Target, a DUF3301 domain-containing protein from Gammaproteobacteria: MNEVLLFSLTIAIIAYWWYGTQCRETAIIEAKRLCGLDGLQFLDQTVELTKQWPSRNKHGSVCYCRSYTFEFTTTGEQRYQGRILIISGKIVKSDLDVYRIEY

Starting nanobody, numbered sequentially along the chain: QVQLVESGGGLVQAGGSLRLSCAASGFTSRILAMHWYRQAPGKEREWVAAIPVGDGEPHYADSVKGRFTISRDNAKNTVYLQMNSLKPEDTAVYYCNVLVPDYYDRLYYYWGQGTQVTVSA

The predicted pose of the binder on its target:
Amino acid sequence: MNEVLLFSLTIAIIAYWWYGTQCRETAIIEAKRLCGLDGLQFLDQTVELTKQWPSRNKHGSVCYCRSYTFEFTTTGEQRYQGRILIISGKIVKSDLDVYRIEY
Amino acid sequence: QVQLVESGGGLVQAGGSLRLSCAASGFTSRILAMHWYRQAPGKEREWVAAIPVGDGEPHYADSVKGRFTISRDNAKNTVYLQMNSLKPEDTAVYYCNVLVPDYYDRLYYYWGQGTQVTVSA
């Protein structure tokens, strides 16, 4: 294998790892923010990347999507989940698994 | 028997003030947090402010920071929104929203009927 090709592959692996680490940190910050709005206890060691895939943005350009799950609690016994969708390093959607009832 | 009743809306001139109230009744479980949302004609409902019932700081949308203040009276299960320096852009139906667990510890958001706030130029 060409030495230039090996070097290029090594750089790509490091970049992928670094980008993934940054996205996870972004997800942790957003999960903490969401939980803070409702006074919920965020469980910070529960943030987990569950899906990732390539997609296209609204301009047709290729982008990379990551979906994270996290857990939170109200009393410390019952655990609940939330989700955060990050596209190209930006938070696009964030939800707590909560039912909605209008009256 | 669960009810959220918003009140305090009305017509006010720009630069004026209004205080909205939302009284919660009939809930069998402890309310965890209370929110205000608003929906202007022809627009999507947008979040305005939140206050956790327990330990926590109130939070505000950027468009209302410094002008609106959310507060609560836990003894009455009531949340308030003090709206100062009102602008015509604040014209909307304001909705109260609460987060509460049910029998099975599932979390639900409940919504009120809304109160109209109109700010004339």

All structures and binding effects here are predictions from evaluating computer-modelled interfaces, not measurements.

## Mutant 1: L107S and Y110F

Together, the CDR3 replacements L107S and Y110F are predicted to weaken binding greatly. In the starting design, which is the running best, Leu107 packs against the target's Phe72, Thr74, Tyr80 and Val98 and forms a backbone hydrogen bond with its Tyr99. The binder's Tyr110 rests on target Ile101. The mutant has no reliable pose. Small, polar serine probably leaves leucine's largely nonpolar site unfilled, though the effects of the two replacements cannot be separated.

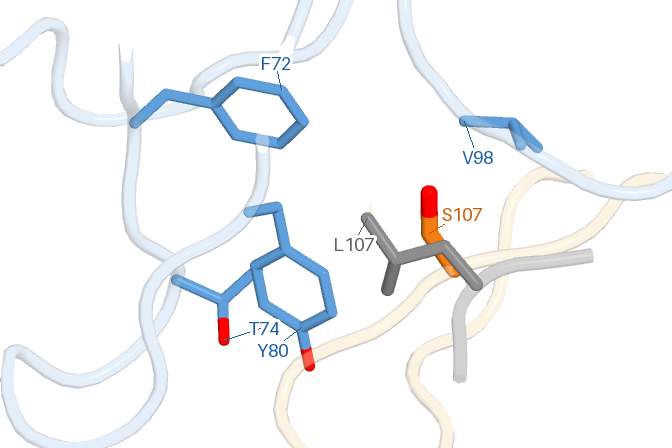
L107S overlaid on the earlier pose by target Phe72, Thr74, Tyr80 and Val98, with the old side chain gray, the new one orange and target residues blue. The close-ups each come from a single predicted structure, whose polar contacts are dashed; only those that persist from model to model count as bonds in the text.

## Mutant 2: L107F

L107F alone ranks far worse than the running best, and no trustworthy binding mode emerges. Phenylalanine is hydrophobic like leucine, so that property is evidently not enough. Its larger, rigid ring may not fit among the target's Phe72, Tyr80 and Val98.

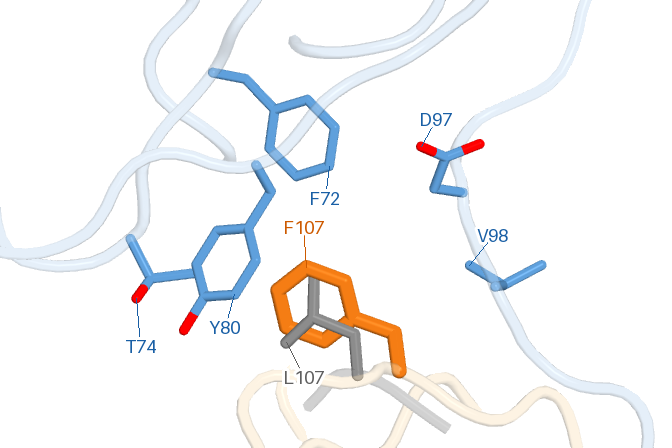
L107F with target Phe72, Thr74, Tyr80, Asp97 and Val98.

## Mutant 3: L107I

With L107I, predicted affinity decreases sharply, and the pose is again uncertain. Isoleucine matches leucine in size but branches nearer the backbone. This suggests that the site selects for shape, perhaps because the side chain must nest while its backbone stays bonded to target Tyr99.

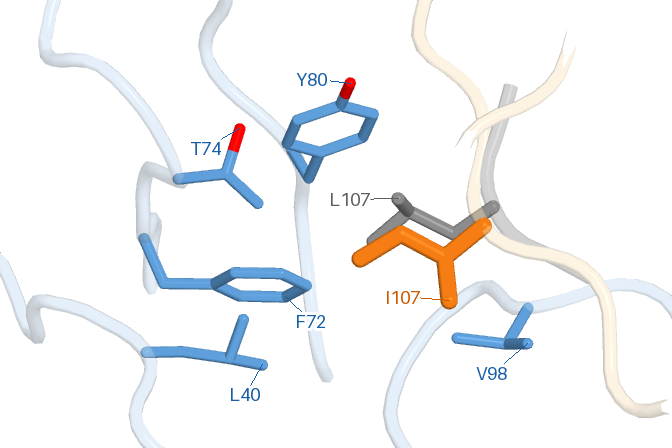
L107I overlaid on the earlier pose, with target Leu40, Phe72, Thr74, Tyr80 and Val98.

## Mutant 4: A33S and Y110P

The predicted effect of A33S in CDR1 with Y110P in CDR3 is strongly negative. In the running best, Ala33 lies against target Asp38 and Tyr110 against target Ile101; the mutant cannot be placed with confidence. Proline could distort the stretch of backbone that pairs with the target's strand, or serine could crowd Asp38.

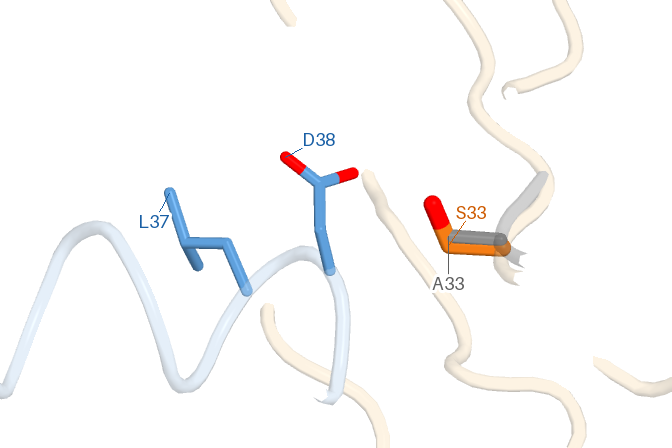
A33S overlaid on the earlier pose beside target Leu37 and Asp38.

## Mutant 5: H35Y and P52S

Combining H35Y in CDR1 and P52S in CDR2 is predicted to impair binding severely. His35 hydrogen-bonds to target Asp38, while Pro52 packs against target Asp38 and Gly39. No dependable pose remains. Tyrosine may be too long to reproduce histidine's bond, and serine lacks proline's rigid, nonpolar ring, but either replacement could be responsible.

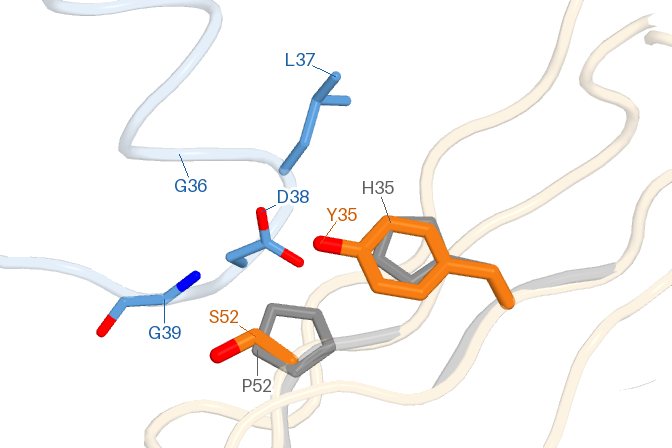
P52S and H35Y overlaid on the earlier pose, with target Gly36, Leu37, Asp38 and Gly39.

## Mutant 6: L107P and Y108T

The mutant carrying L107P and Y108T ranks far below the running best. Leu107 normally fills the site by target Phe72 and Tyr80, and its neighbor Tyr108 lies on target Tyr99 and Ile101. The new arrangement is unresolved. Proline is the likelier cause, since it lacks both leucine's reach and an amide hydrogen for backbone pairing.

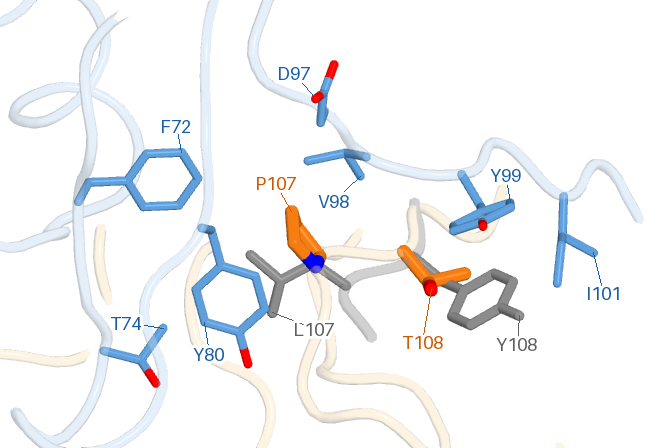
L107P and Y108T overlaid on the earlier pose, with target Phe72, Thr74, Tyr80 and Asp97 to Tyr99, and Ile101.

## Mutant 7: L32I

L32I in CDR1 leaves predicted affinity essentially unchanged. Isoleucine packs on target Thr74 just as leucine does, and the binder's Tyr110 picks up a contact with target Tyr103. This position appears less particular about branching than position 107. The running best keeps Leu32.

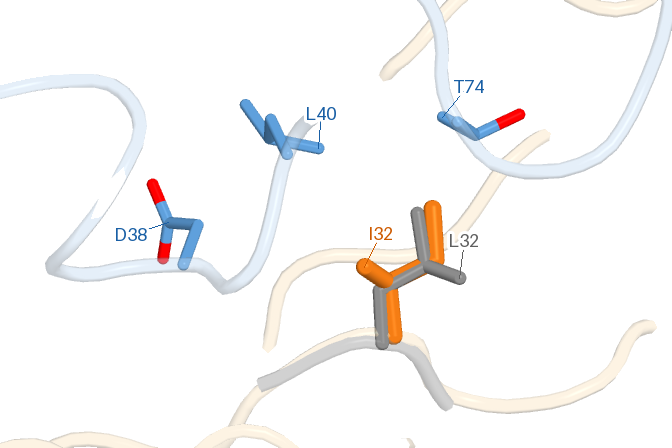
L32I with target Asp38, Leu40 and Thr74.

## Mutant 8: P58T

The predicted effect of P58T in CDR2 is neutral. Neither proline nor threonine makes a lasting contact with the target, so the interface has little to gain or lose. The replacement is not carried forward.

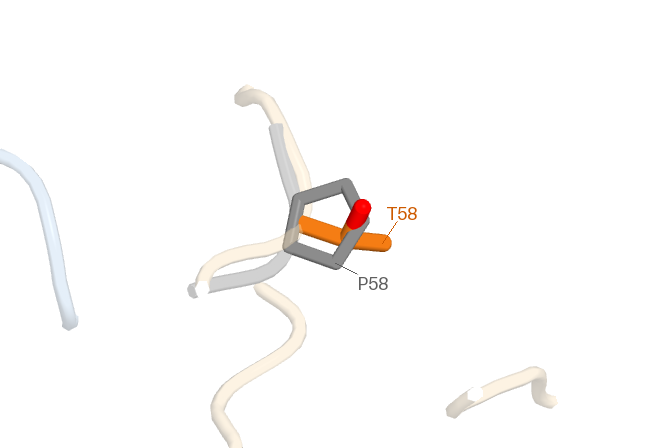
P58T, with no target residue near enough to be drawn.

## Mutant 9: H59S and R106M

Predicted affinity decreases steeply with H59S in CDR2 and R106M in CDR3. In the running best, His59 covers Leu37 on the target's helix and Arg106 lies against target Tyr99. The mutant's pose is unreliable. Serine is probably too short to cover the leucine, and methionine lacks the flat, charged group that suits an aromatic neighbor. Their separate costs are unknown.

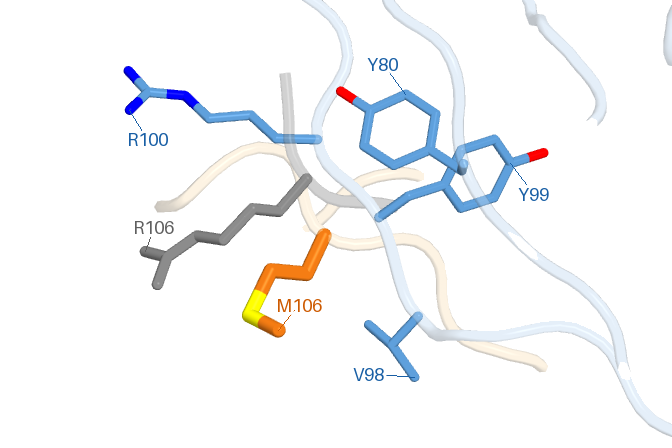
R106M with target Tyr80, Val98, Tyr99 and Arg100.

## Mutant 10: L32F and P52A

L32F with P52A is predicted to weaken binding substantially. Leu32 touches target Thr74 and Pro52 sits against target Asp38 and Gly39, but the mutant has no convincing pose. Both mutants lacking Pro52 fare badly, which hints that its ring matters. Each has a second replacement, however, and here phenylalanine may simply be too bulky.

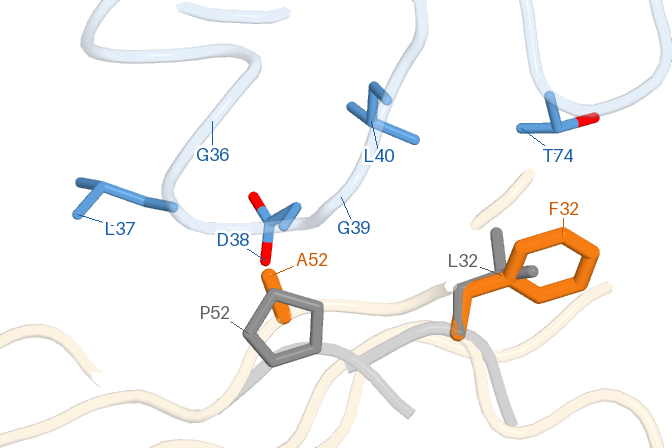
P52A and L32F overlaid on the earlier pose, with target Gly36 to Leu40 and Thr74.

## Mutant 11: A33N and A50F

The pair A33N and A50F ranks much worse than the running best. Ala33 contacts target Asp38, and Ala50 in CDR2 only grazes target Leu37. Both replacements add bulk facing the end of the target's helix, so crowding is plausible, although no reliable pose is available to show it.

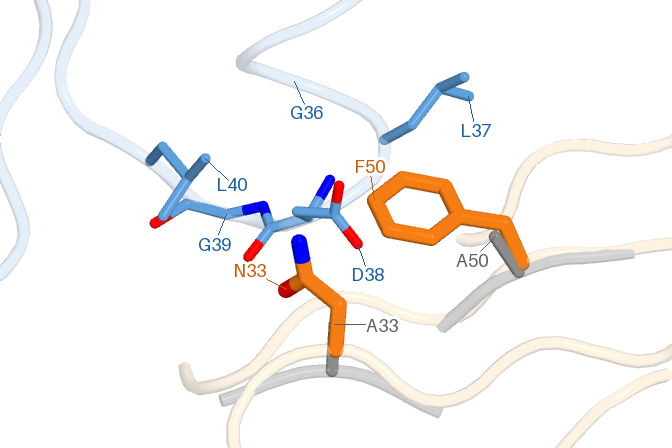
A50F and A33N overlaid on the earlier pose, with target Gly36 to Leu40.

## Mutant 12: P101L

P101L in CDR3 is predicted to improve binding, and this mutant becomes the running best. The binder's Pro101 has no steady target contact, whereas leucine just brushes target Thr74 and Tyr80. Meanwhile, framework Arg45 loses its salt bridge to target Glu102, and Trp111 loses its packing on that glutamate and its backbone bond to target Ile101. These contacts do not readily explain the gain; removing proline may let the loop settle more comfortably.

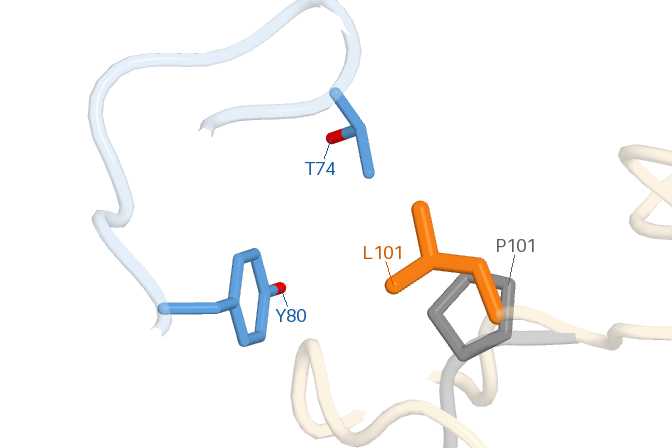
P101L beside target Thr74 and Tyr80.

## Mutant 13: L107N and Y109F

Adding L107N and Y109F to the running best has a strongly negative predicted effect. Asparagine puts a polar amide into leucine's hydrophobic site. Tyr109 packs on target Val98 and Arg100 and hydrogen-bonds to target Asp38, a bond that phenylalanine's side chain cannot make. No credible pose results, and the earlier mutants suggest that losing Leu107 could be enough to account for it.

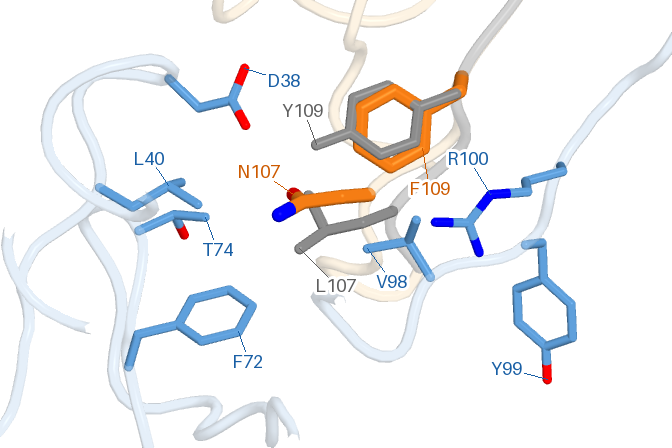
Y109F and L107N overlaid on the earlier pose, with target Asp38, Leu40, Phe72, Thr74, Val98, Tyr99 and Arg100.

## Mutant 14: L99N and Y110H

The CDR3 replacements L99N and Y110H are predicted to impair binding markedly. The binder's Leu99 packs on target Asp38 and Leu40. Asparagine stays against Asp38 and hydrogen-bonds to its backbone, but gives up Leu40. His110 does not maintain tyrosine's contact with target Ile101.

Elsewhere in the binder, Leu101 settles onto target Thr74 as Leu32 leaves it, and Pro52 loses its contact with target Asp38. The new hydrogen bond apparently cannot repay the loss of nonpolar packing, though neither replacement is tested alone.

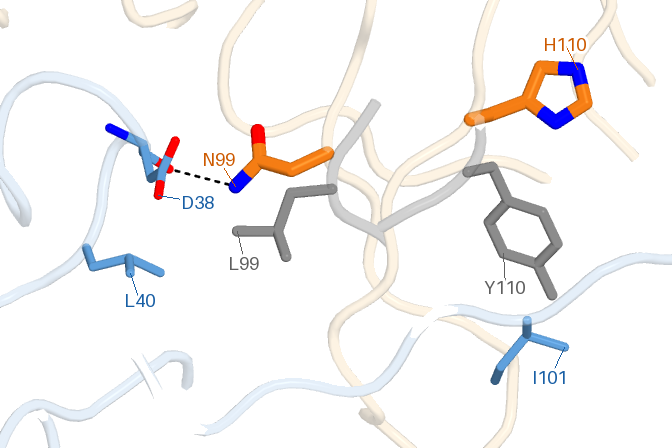
L99N and Y110H with target Asp38, Leu40 and Ile101.

## Mutant 15: A33G and Y109R

With A33G and Y109R, predicted affinity increases, and both replacements join P101L in the running best. Arg109 turns tyrosine's hydrogen bond to target Asp38 into a salt bridge. It keeps the packing on target Val98 and the backbone bonds to target Tyr99 and Ile101, while dropping the contact with target Arg100. Gly33 only skims Asp38, where alanine packs against it.

The binder's His35 now packs on Asp38 too, Trp111 regains its backbone bond to target Ile101, and Asp105 leaves target Gln78. Charge pairing is an attractive explanation, perhaps helped by the room glycine frees, but the credit belongs to the pair.

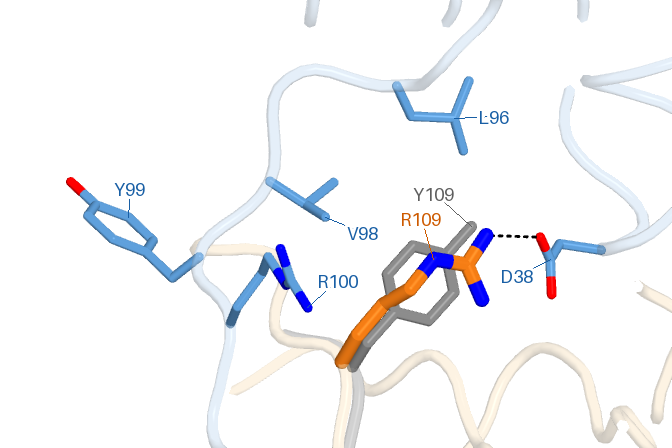
Y109R with target Asp38, Leu96, Val98, Tyr99 and Arg100.

## Mutant 16: Y108T

Y108T ranks about level with the running best and is not kept. Threonine still packs on target Tyr99 and Ile101, so an aromatic ring seems unnecessary here. Although the background differs, this supports blaming L107P for the result of mutant 6.

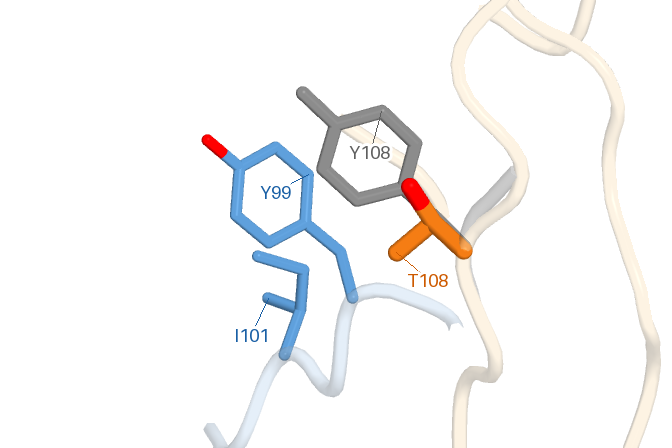
Y108T against target Tyr99 and Ile101.

## Mutant 17: D105N

D105N in CDR3 makes no appreciable difference to predicted affinity. Aspartate and asparagine both hydrogen-bond to target Tyr80 through the binder's backbone, which probably explains why the charge matters little. The running best retains Asp105.

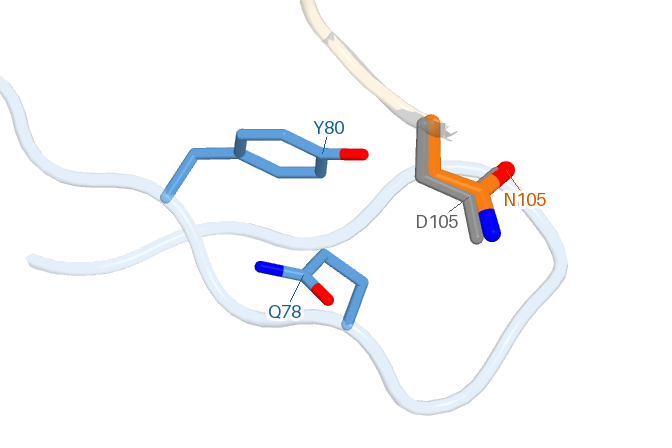
D105N with target Gln78 and Tyr80.

## The overall best and the target's preferences

The best design is mutant 15, carrying A33G, P101L and Y109R: QVQLVESGGGLVQAGGSLRLSCAASGFTSRILGMHWYRQAPGKEREWVAAIPVGDGEPHYADSVKGRFTISRDNAKNTVYLQMNSLKPEDTAVYYCNVLVLDYYDRLYRYWGQGTQVTVSA

It ranks far better than the starting nanobody, and its modelled interface is of moderate confidence.

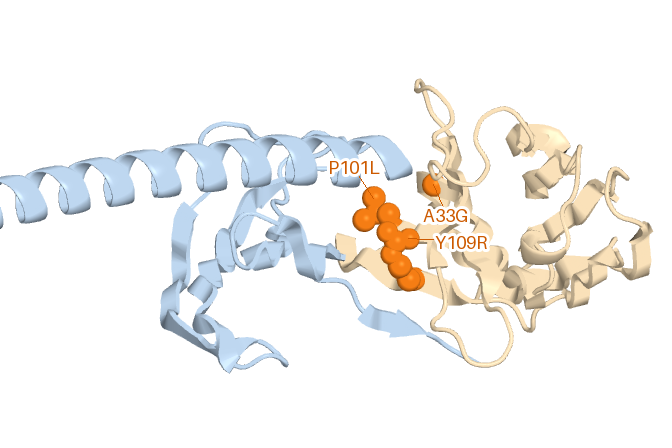
The whole final complex, with the target pale blue, the binder pale orange and side chains that differ from the start as orange spheres.

The predictions favor a binder whose backbone pairs with the target's strand: Leu107 and Arg109 bond to target Tyr99, and Arg109 and Trp111 to target Ile101. Leucine at binder position 107 is the clearest preference. It fits among target Phe72, Tyr80 and Val98, where even isoleucine and phenylalanine are predicted to weaken binding greatly. Nonpolar packing by binder Leu99 on target Leu40 and Val98, and by Tyr110 on target Ile101, also looks worth preserving.

At the end of the target's helix, the models favor a hydrogen bond from His35 and a salt bridge from Arg109 to target Asp38, with a tiny residue at binder position 33. Trp47, Ala50 and His59 cover target Leu37, and Pro52 lies over target Asp38 and Gly39. The evidence for this region comes from paired replacements, so individual preferences are less certain.

Leucine is favored over proline at binder position 101, while positions 32, 58, 105 and 108 each tolerate a replacement without predicted gain. The predictions argue against reshaping Leu107 and, more tentatively, against adding bulk opposite target Leu37 and Asp38, putting proline into the paired stretch of CDR3, or trading hydrophobic packing for small polar groups.